Designing a nanobody against a PemK/MazF family toxin

How does a binder grip a surface where charged side chains, nonpolar side chains and exposed backbone lie close together? Covering a nonpolar group is usually favorable, but stripping water from a polar neighbor is costly unless the binder offers it a new partner. That is the problem posed by this site on a type II toxin-antitoxin system PemK/MazF family toxin from Sphingomonadales. All structures and outcomes here are model predictions, untested by experiment.

Target sequence: MKRGDLILVREPNTPAGKPRPYVVVQRDSALDAPIRVTGCPLTSHLRGAEGQRPFVAPTAANGLRLPSEVQVDLIYTHPVERIDGVIGSLDVATMQAIDIALRRWLAL

Starting nanobody: QLQLVESGGGLVQAGGSMRLSCAASRNVRFYIMGWHRQAPGKQRELVAKIEDTETNYADSVKGRFTISRDNTKNTVYLQMNSLKVEDTAVYYCAASLKDVVLEYWGQGTQVTVSS

Predicted complex (target, then binder):
Amino acid sequence: MKRGDLILVREPNTPAGKPRPYVVVQRDSALDAPIRVTGCPLTSHLRGAEGQRPFVAPTAANGLRLPSEVQVDLIYTHPVERIDGVIGSLDVATMQAIDIALRRWLAL
Amino acid sequence: QLQLVESGGGLVQAGGSMRLSCAASRNVRFYIMGWHRQAPGKQRELVAKIEDTETNYADSVKGRFTISRDNTKNTVYLQMNSLKVEDTAVYYCAASLKDVVLEYWGQGTQVTVSS
Repeated sequence: MKRGDLILVREPNTPAGKPRPYVVVQRDSALDAPIRVTGCPLTSHLRGAEGQRPFVAPTAANGLRLPSEVQVDLIYTHPVERIDGVIGSLDVATMQAIDIALRRWLAL
Repeated sequence: QLQLVESGGGLVQAGGSMRLSCAASRNVRFYIMGWHRQAPGKQRELVAKIEDTETNYADSVKGRFTISRDNTKNTVYLQMNSLKVEDTAVYYCAASLKDVVLEYWGQGTQVTVSS
């Protein structure tokens, strides 16, 4: 597992109950046998226009089937036991956009 | 991490019936659940799938096979009737989602139909 991987997470206590893809935003040095993993969820419910949610097209490398946006305003830490697997990875350009969006959201 | 375990396979005479079970390690309500089979020397093929309450079958098994699920037991079934020698295969349970490329597979159970 590395920063920029897409992971499938079973969220606790959600009425929908279906697993969601998350991008790992935790630094790589904290991902060697982790107990918890920090990431942002992806959604196929596209809002567009505001530039606050980096867009991700489906590719063979990332494991998505639908165009998606990264919800950088939703930063969650999940226990590793709730991760159903790694489905792929985002490319460098997308991770750079996510980095910019995260710094902007967090005023860093 | 989702585990699927098939059971119920074995030897059966042509014209007979058999019921396969697929036990999931946790709730699979939101997964597309399916049965696939692979005969010797052939590619793995979809036999039946269920998404929510909607079922779909391969033409070769329509009217003979029925897929069902019991979400209280985290179990998916394949009822196979009027079995033919051509149904001889390893049968695999699978779970998938629409929005991501990720499939979970069982280890398979052998079904042998003798004439």

Numbering runs sequentially along each chain and follows no antibody scheme. Target residues are always labelled as such, and all others belong to the binder. Each mutant is compared with the parent sequence, the best design so far.

The starting design uses its CDR1 and CDR3 loops. In CDR1, R26 and Y31 reach target D84, while F30 lies along target A16, G17 and K18. In CDR3, L97, V100 and L102 meet the nonpolar surface of target L8, P19 and I87, and the backbone forms hydrogen bonds with target G63 and R65.

Q: What happens when CDR3 takes V100W and Y104R?

A: The pair is expected to hurt, so the starting design stays. V100 rests against target L8 and I87, and Y104 hydrogen-bonds to the backbone of target D84. The mutant cannot be placed reliably, so the effects of added bulk and added charge remain unresolved.

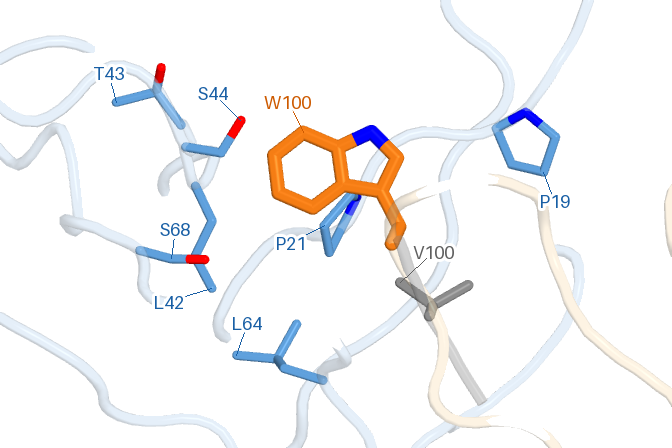
V100W near target P19, P21, L42 and L64, with the old side chain gray, the new one orange and target residues blue. In every panel, a dashed line is a polar contact in that particular model; a bond that most other predictions lack is treated as absent in the text.

Q: How does F30Y in CDR1 fare alongside V101L in CDR3?

A: The predicted effect is positive, and both swaps enter the parent sequence. Y30 stays along the same target loop and adds a hydrogen bond to the backbone of target P15. L101 repeats valine's contacts with target G63 and R65, while L102 leaves target L8. The new hydroxyl is a plausible cause, though neither swap is tested alone.

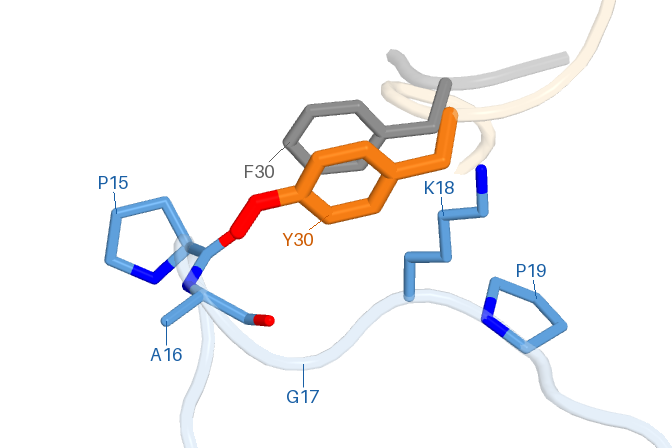
F30Y beside the target stretch from P15 to P19.

Q: What do V100L and L101N do in CDR3?

A: They are predicted to diminish binding greatly and are dropped. In the parent sequence, V100 now touches target P21 and I87, and L101 covers target G63 and R65. Changing the shape of one and the polarity of the other may spoil this fit, but no dependable structure shows how.

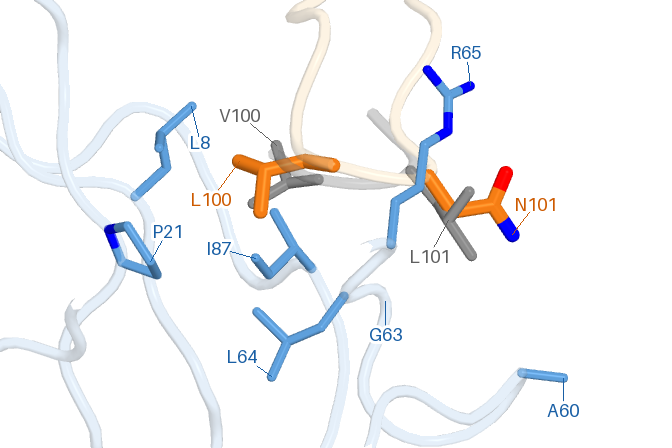
V100L and L101N with target L8, P21, G63, R65 and I87.

Q: What follows from Y31P in CDR1 with L97D in CDR3?

A: This mutant is expected to hurt badly and is set aside. Both original residues lean on target P19, and L97 also meets target L8. The new placement is uncertain, but proline may distort CDR1, and aspartate would bring charge to a nonpolar surface.

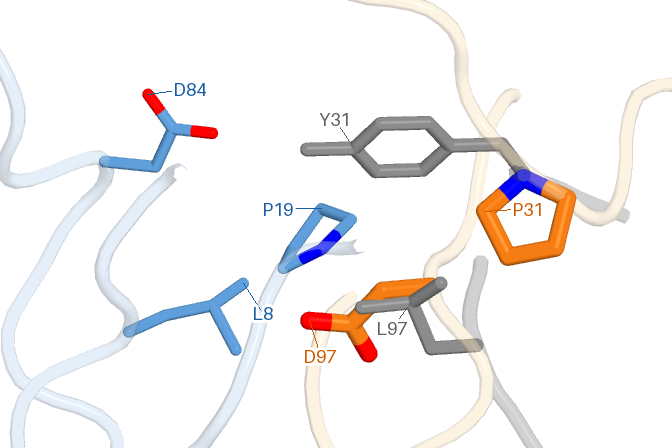
Y31P and L97D laid onto the earlier design's pose, near target L8, P19 and D84.

Q: Suppose CDR3 receives D99I and V100Q. What then?

A: The predicted effect is strongly negative, and neither is kept. D99 pairs its backbone with that of target R65 and touches target L66. Glutamine may suit valine's nonpolar surroundings poorly, but the complex is too uncertain to blame either swap.

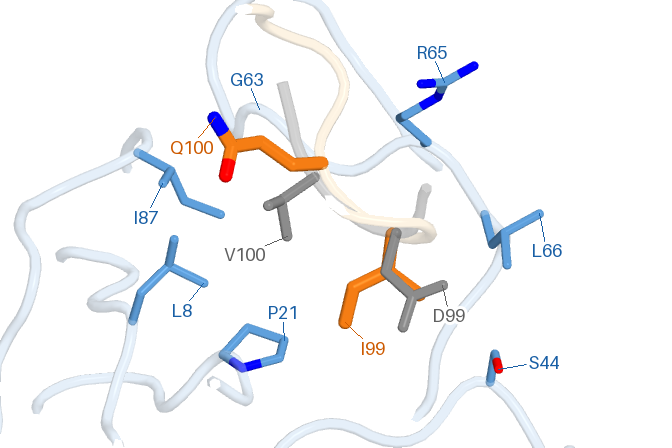
D99I and V100Q among target P21, R65, L66 and I87.

Q: How does Y31N in CDR1 combine with V100Y in CDR3?

A: Predicted binding falls sharply, so the parent sequence stands. Asparagine lacks the ring that lies on target P19 and may be too short to reach target D84, while tyrosine adds bulk near target P21 and I87. No trustworthy arrangement emerges to show which matters.

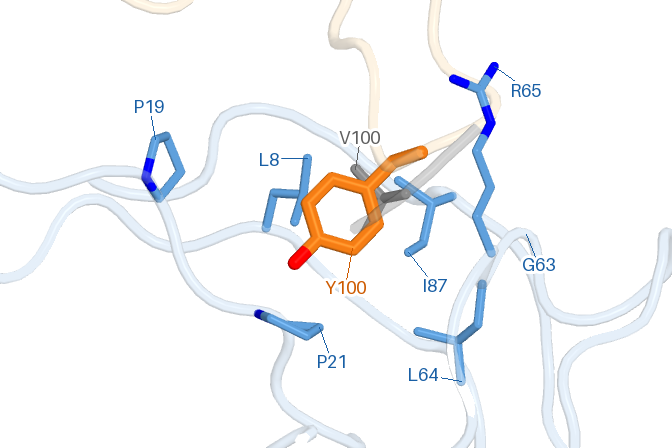
V100Y with target L8, P19, P21, L64 and I87.

Q: What does Y31R do alone in CDR1?

A: It is expected to hurt and is not retained. Arginine turns the hydrogen bond with target D84 into a salt bridge, but both it and Y30 lose touch with target P19. The charge pair apparently fails to repay the lost packing on proline.

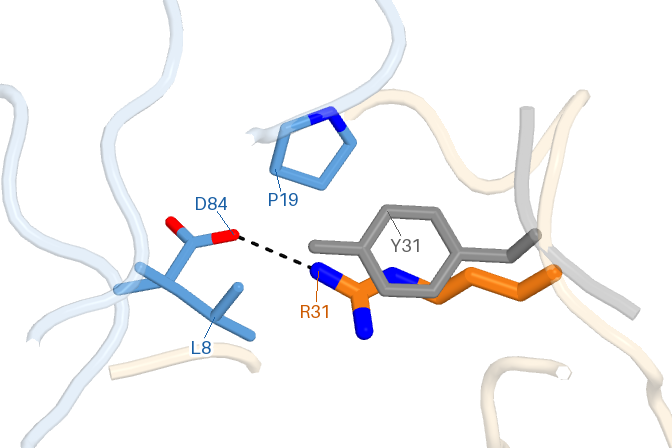
Y31R near target L8, P19 and D84.

Q: And R26Y, earlier in CDR1?

A: The predicted effect is about neutral, and R26 stays. Arginine forms a salt bridge with target D84 but sits close to the like charge of target R10. Tyrosine gives up both, lying against target R10 and P19 and hydrogen-bonding to the backbone of target G17. Meanwhile L97 leaves target P19 and Y104 releases target D84, so gains and losses seem to cancel.

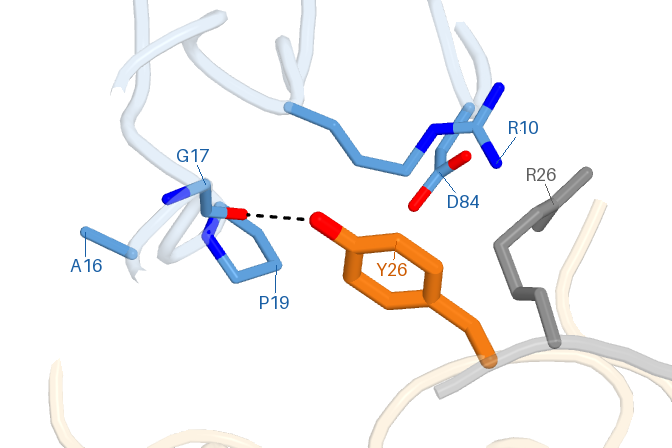
R26Y with target R10, G17, P19 and D84.

Q: What if CDR1 carries R26N and Y30E?

A: The pair is predicted to diminish binding severely and is discarded. It removes the charge that pairs with target D84 and the ring that covers target G17, K18 and P19. Either loss could matter, and the mutant's own contacts cannot be established.

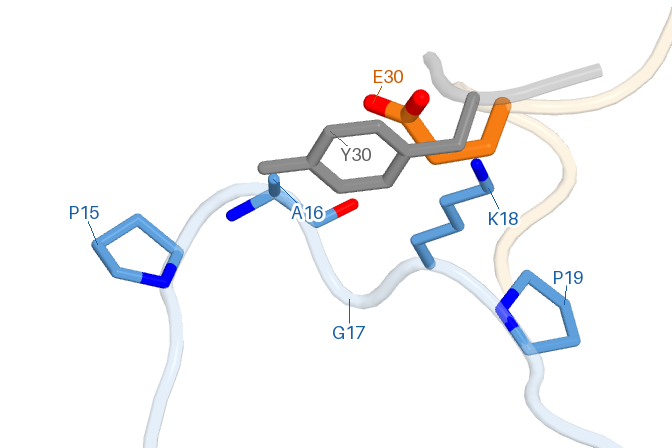
Y30E beside target P15, G17, K18 and P19.

Q: What comes of K98R and D99E, which preserve charge in CDR3?

A: They are predicted to boost binding, and both are carried forward. R98 loses lysine's backbone hydrogen bond to target R65 and only grazes the surface, while E99 keeps its own but leaves target L66. Elsewhere, E103 gains a salt bridge with target R65, Y30 reaches target A16, and Y31 and Y104 lose their bonds to target D84. The swapped residues' contacts do not explain the gain, which may be indirect.

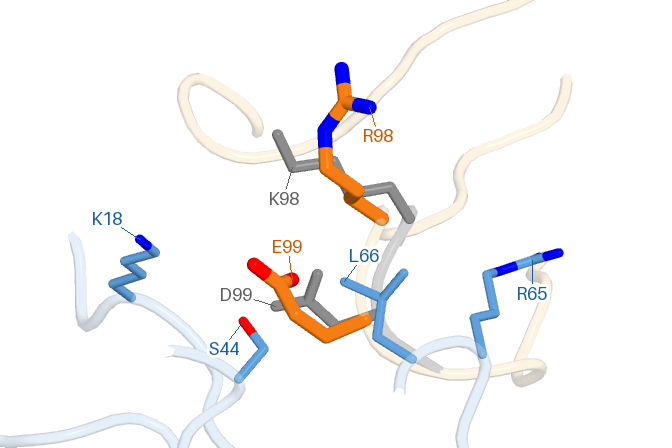
K98R and D99E with target K18, S44, R65 and L66.

Q: Where do Y30E in CDR1 and E99D in CDR3 lead?

A: The predicted effect is negative, leaving the parent sequence unchanged. D99 forms a salt bridge with target K18 and touches target L66, but E30 meets only target G17 and K18, giving up target A16 and P19. Losing the ring may outweigh the new bridge, though the swaps are not separated.

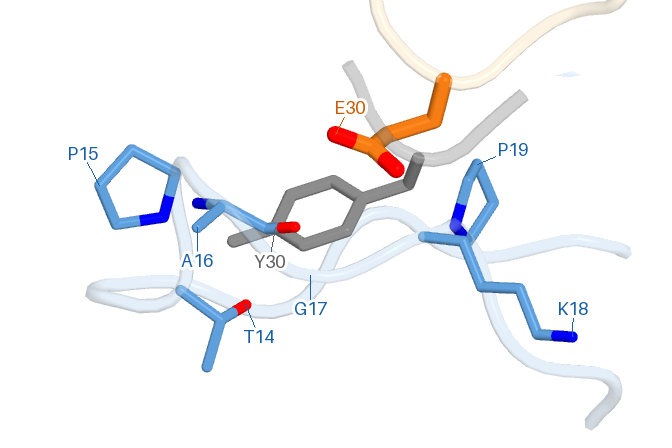
Y30E along the target stretch from T14 to P19.

Q: How does CDR3 respond to R98S?

A: The swap is expected to hurt greatly, so R98 remains. Arginine only brushes target R65 and L66, yet the serine mutant has no reliable placement. Direct contacts do not explain this; arginine may support the loop's shape or charge balance.

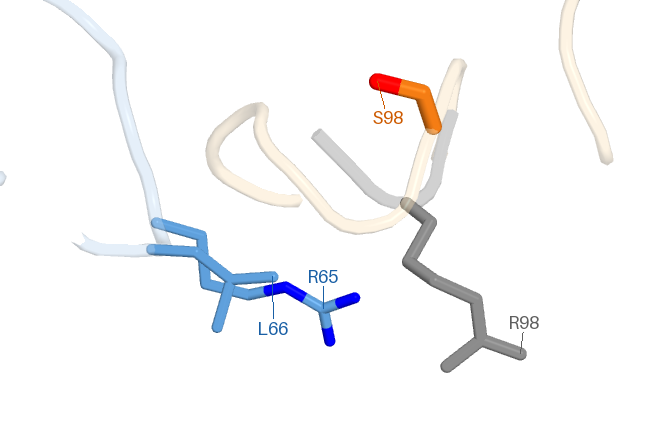
R98S near target R65 and L66.

Q: What is the effect of V100Y by itself in CDR3?

A: Predicted binding is about the same, and valine is retained. Tyrosine keeps valine's contacts and adds target L8 and L64. L2 and R26 gain hydrogen bonds to target backbone, but L97 loses target L8 and R65, and N27 loses target A16. A ring can evidently fit, which casts suspicion on Y31N in the earlier pairing, although the parent sequence differed then.

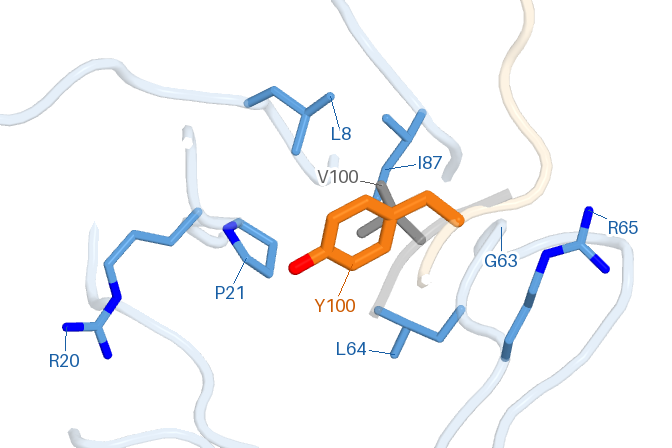
V100Y among target L8, P21, L64, R65 and I87.

Q: What does E99M do in the same loop?

A: It is expected to help and joins the parent sequence. Glutamate offers only a backbone hydrogen bond with target R65. Methionine keeps that bond and settles against target P21, L42, T43 and S44, probably because a long, flexible, uncharged chain is easier to bury there. Y30 also trades target A16 for packing and a hydrogen bond at target P15.

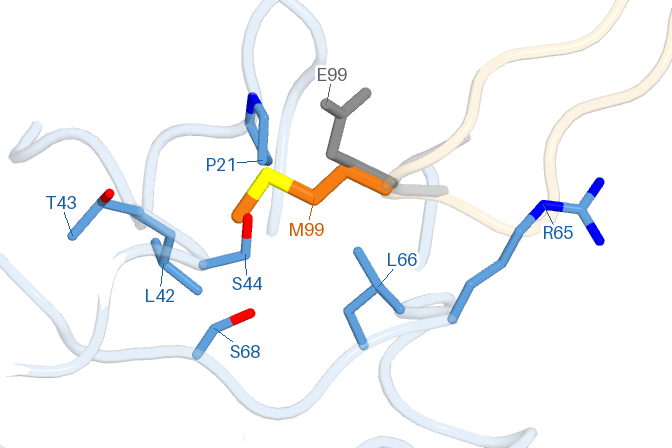
E99M with target P21, L42, T43, S44 and R65.

Q: How do Y31F in CDR1 and M99V in CDR3 compare?

A: Together they are predicted to diminish binding, and neither is adopted. F31 barely reaches target P19. V99 holds the backbone bond and touches target L66, but leaves methionine's patch empty. Nonpolar character without length seems insufficient, though Y31F may share the blame.

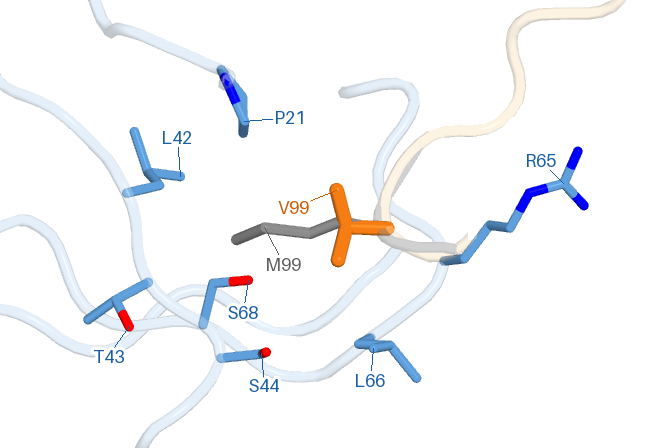
M99V near target P21, L42, S44 and L66.

Q: What results from Y30I and Y31R in CDR1?

A: The predicted effect is heavily negative, so both tyrosines stay. Their rings cover target P19, and Y30 bonds to the backbone of target P15. Losing them plausibly loosens CDR1, although this mutant yields no credible arrangement to inspect.

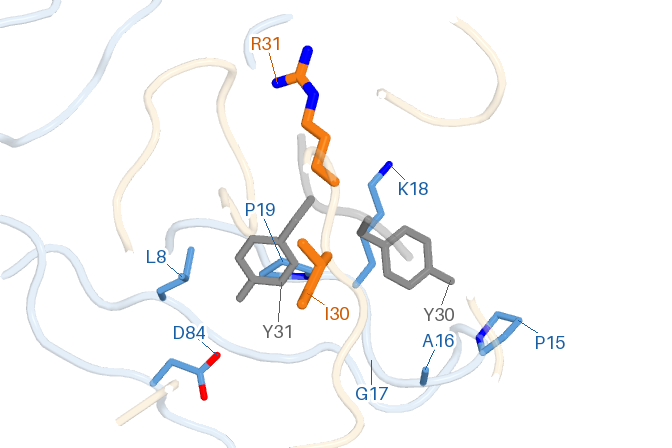
Y30I and Y31R laid onto the earlier design's pose, near target P15, K18, P19 and D84.

Q: What happens with M99G in CDR3?

A: It is predicted to diminish binding steeply and is rejected. The backbone bond to target R65 survives, and Y31 regains its bond to target D84, but methionine's packing vanishes and V100 leaves target P21. This points to the side chain's importance, although glycine may also make the loop floppier.

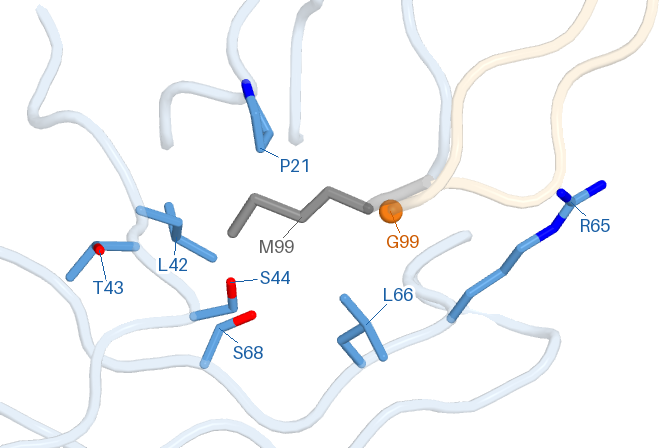
M99G with target P21, L42, T43, S44 and R65.

Q: And S96G, earlier in CDR3?

A: Little change is predicted, and serine stays. It scarcely meets target R65, and glycine makes no lasting contact, so there seems to be little to lose.

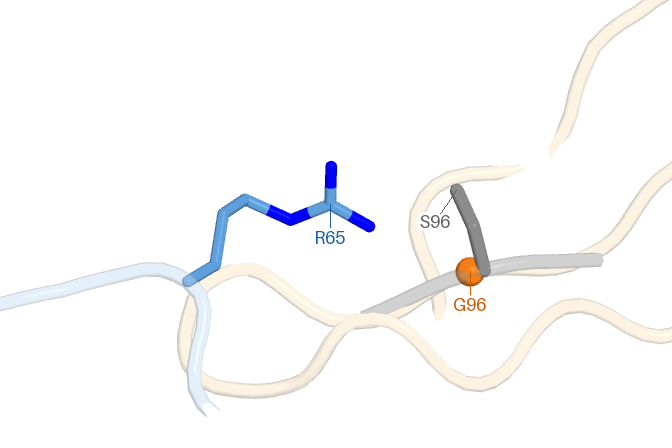
S96G near target R65.

Q: How does N27T in CDR1 fare?

A: The expected effect is roughly neutral, and asparagine is kept. Both residues rest on target A16, suggesting that either small polar side chain serves.

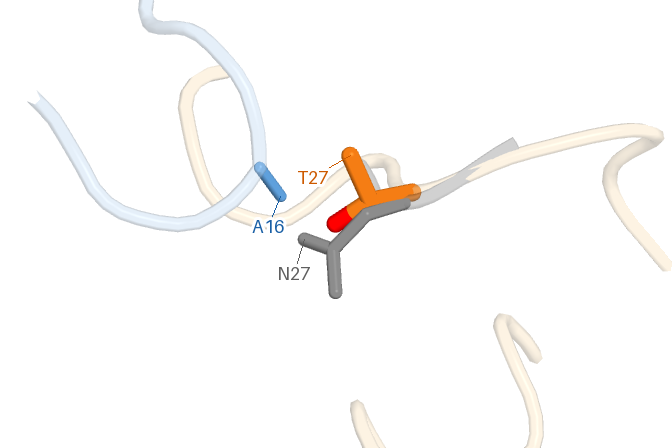
N27T beside target A16.

The best design carries F30Y, K98R, D99M (by way of D99E) and V101L, and is predicted to bind far better than the start.

Final sequence: QLQLVESGGGLVQAGGSMRLSCAASRNVRYYIMGWHRQAPGKQRELVAKIEDTETNYADSVKGRFTISRDNTKNTVYLQMNSLKVEDTAVYYCAASLRMVLLEYWGQGTQVTVSS

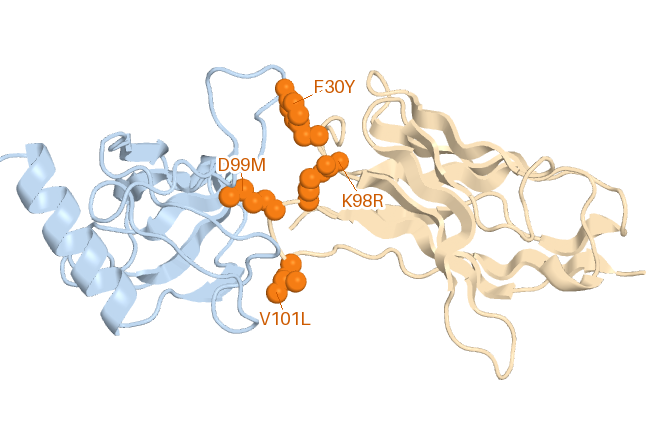
The whole final complex, with the target pale blue, the binder pale orange and side chains that differ from the start as orange spheres.

The predictions favor a CDR3 whose backbone pairs with target G63 and R65 while its side chains cover nonpolar surface. The clearest preference is for long, uncharged methionine at 99, reaching target P21, L42, T43 and S44. Around it they favor nonpolar L97, V100 and L101, with tyrosine tolerated at 100. R98 matters despite its faint contact, and E103 supplies a countercharge for target R65.

In CDR1, the predictions favor tyrosines at 30 and 31, covering the target stretch from P15 to P19. Positions 26 and 27, like 96 in CDR3, show some freedom. They disfavor cutting back the side chain at 98 or 99 and trading either tyrosine ring for a charge, even when a salt bridge results. Polar replacements for the aliphatic residues at 97, 100 and 101 also look worth avoiding, though that evidence comes only from paired swaps.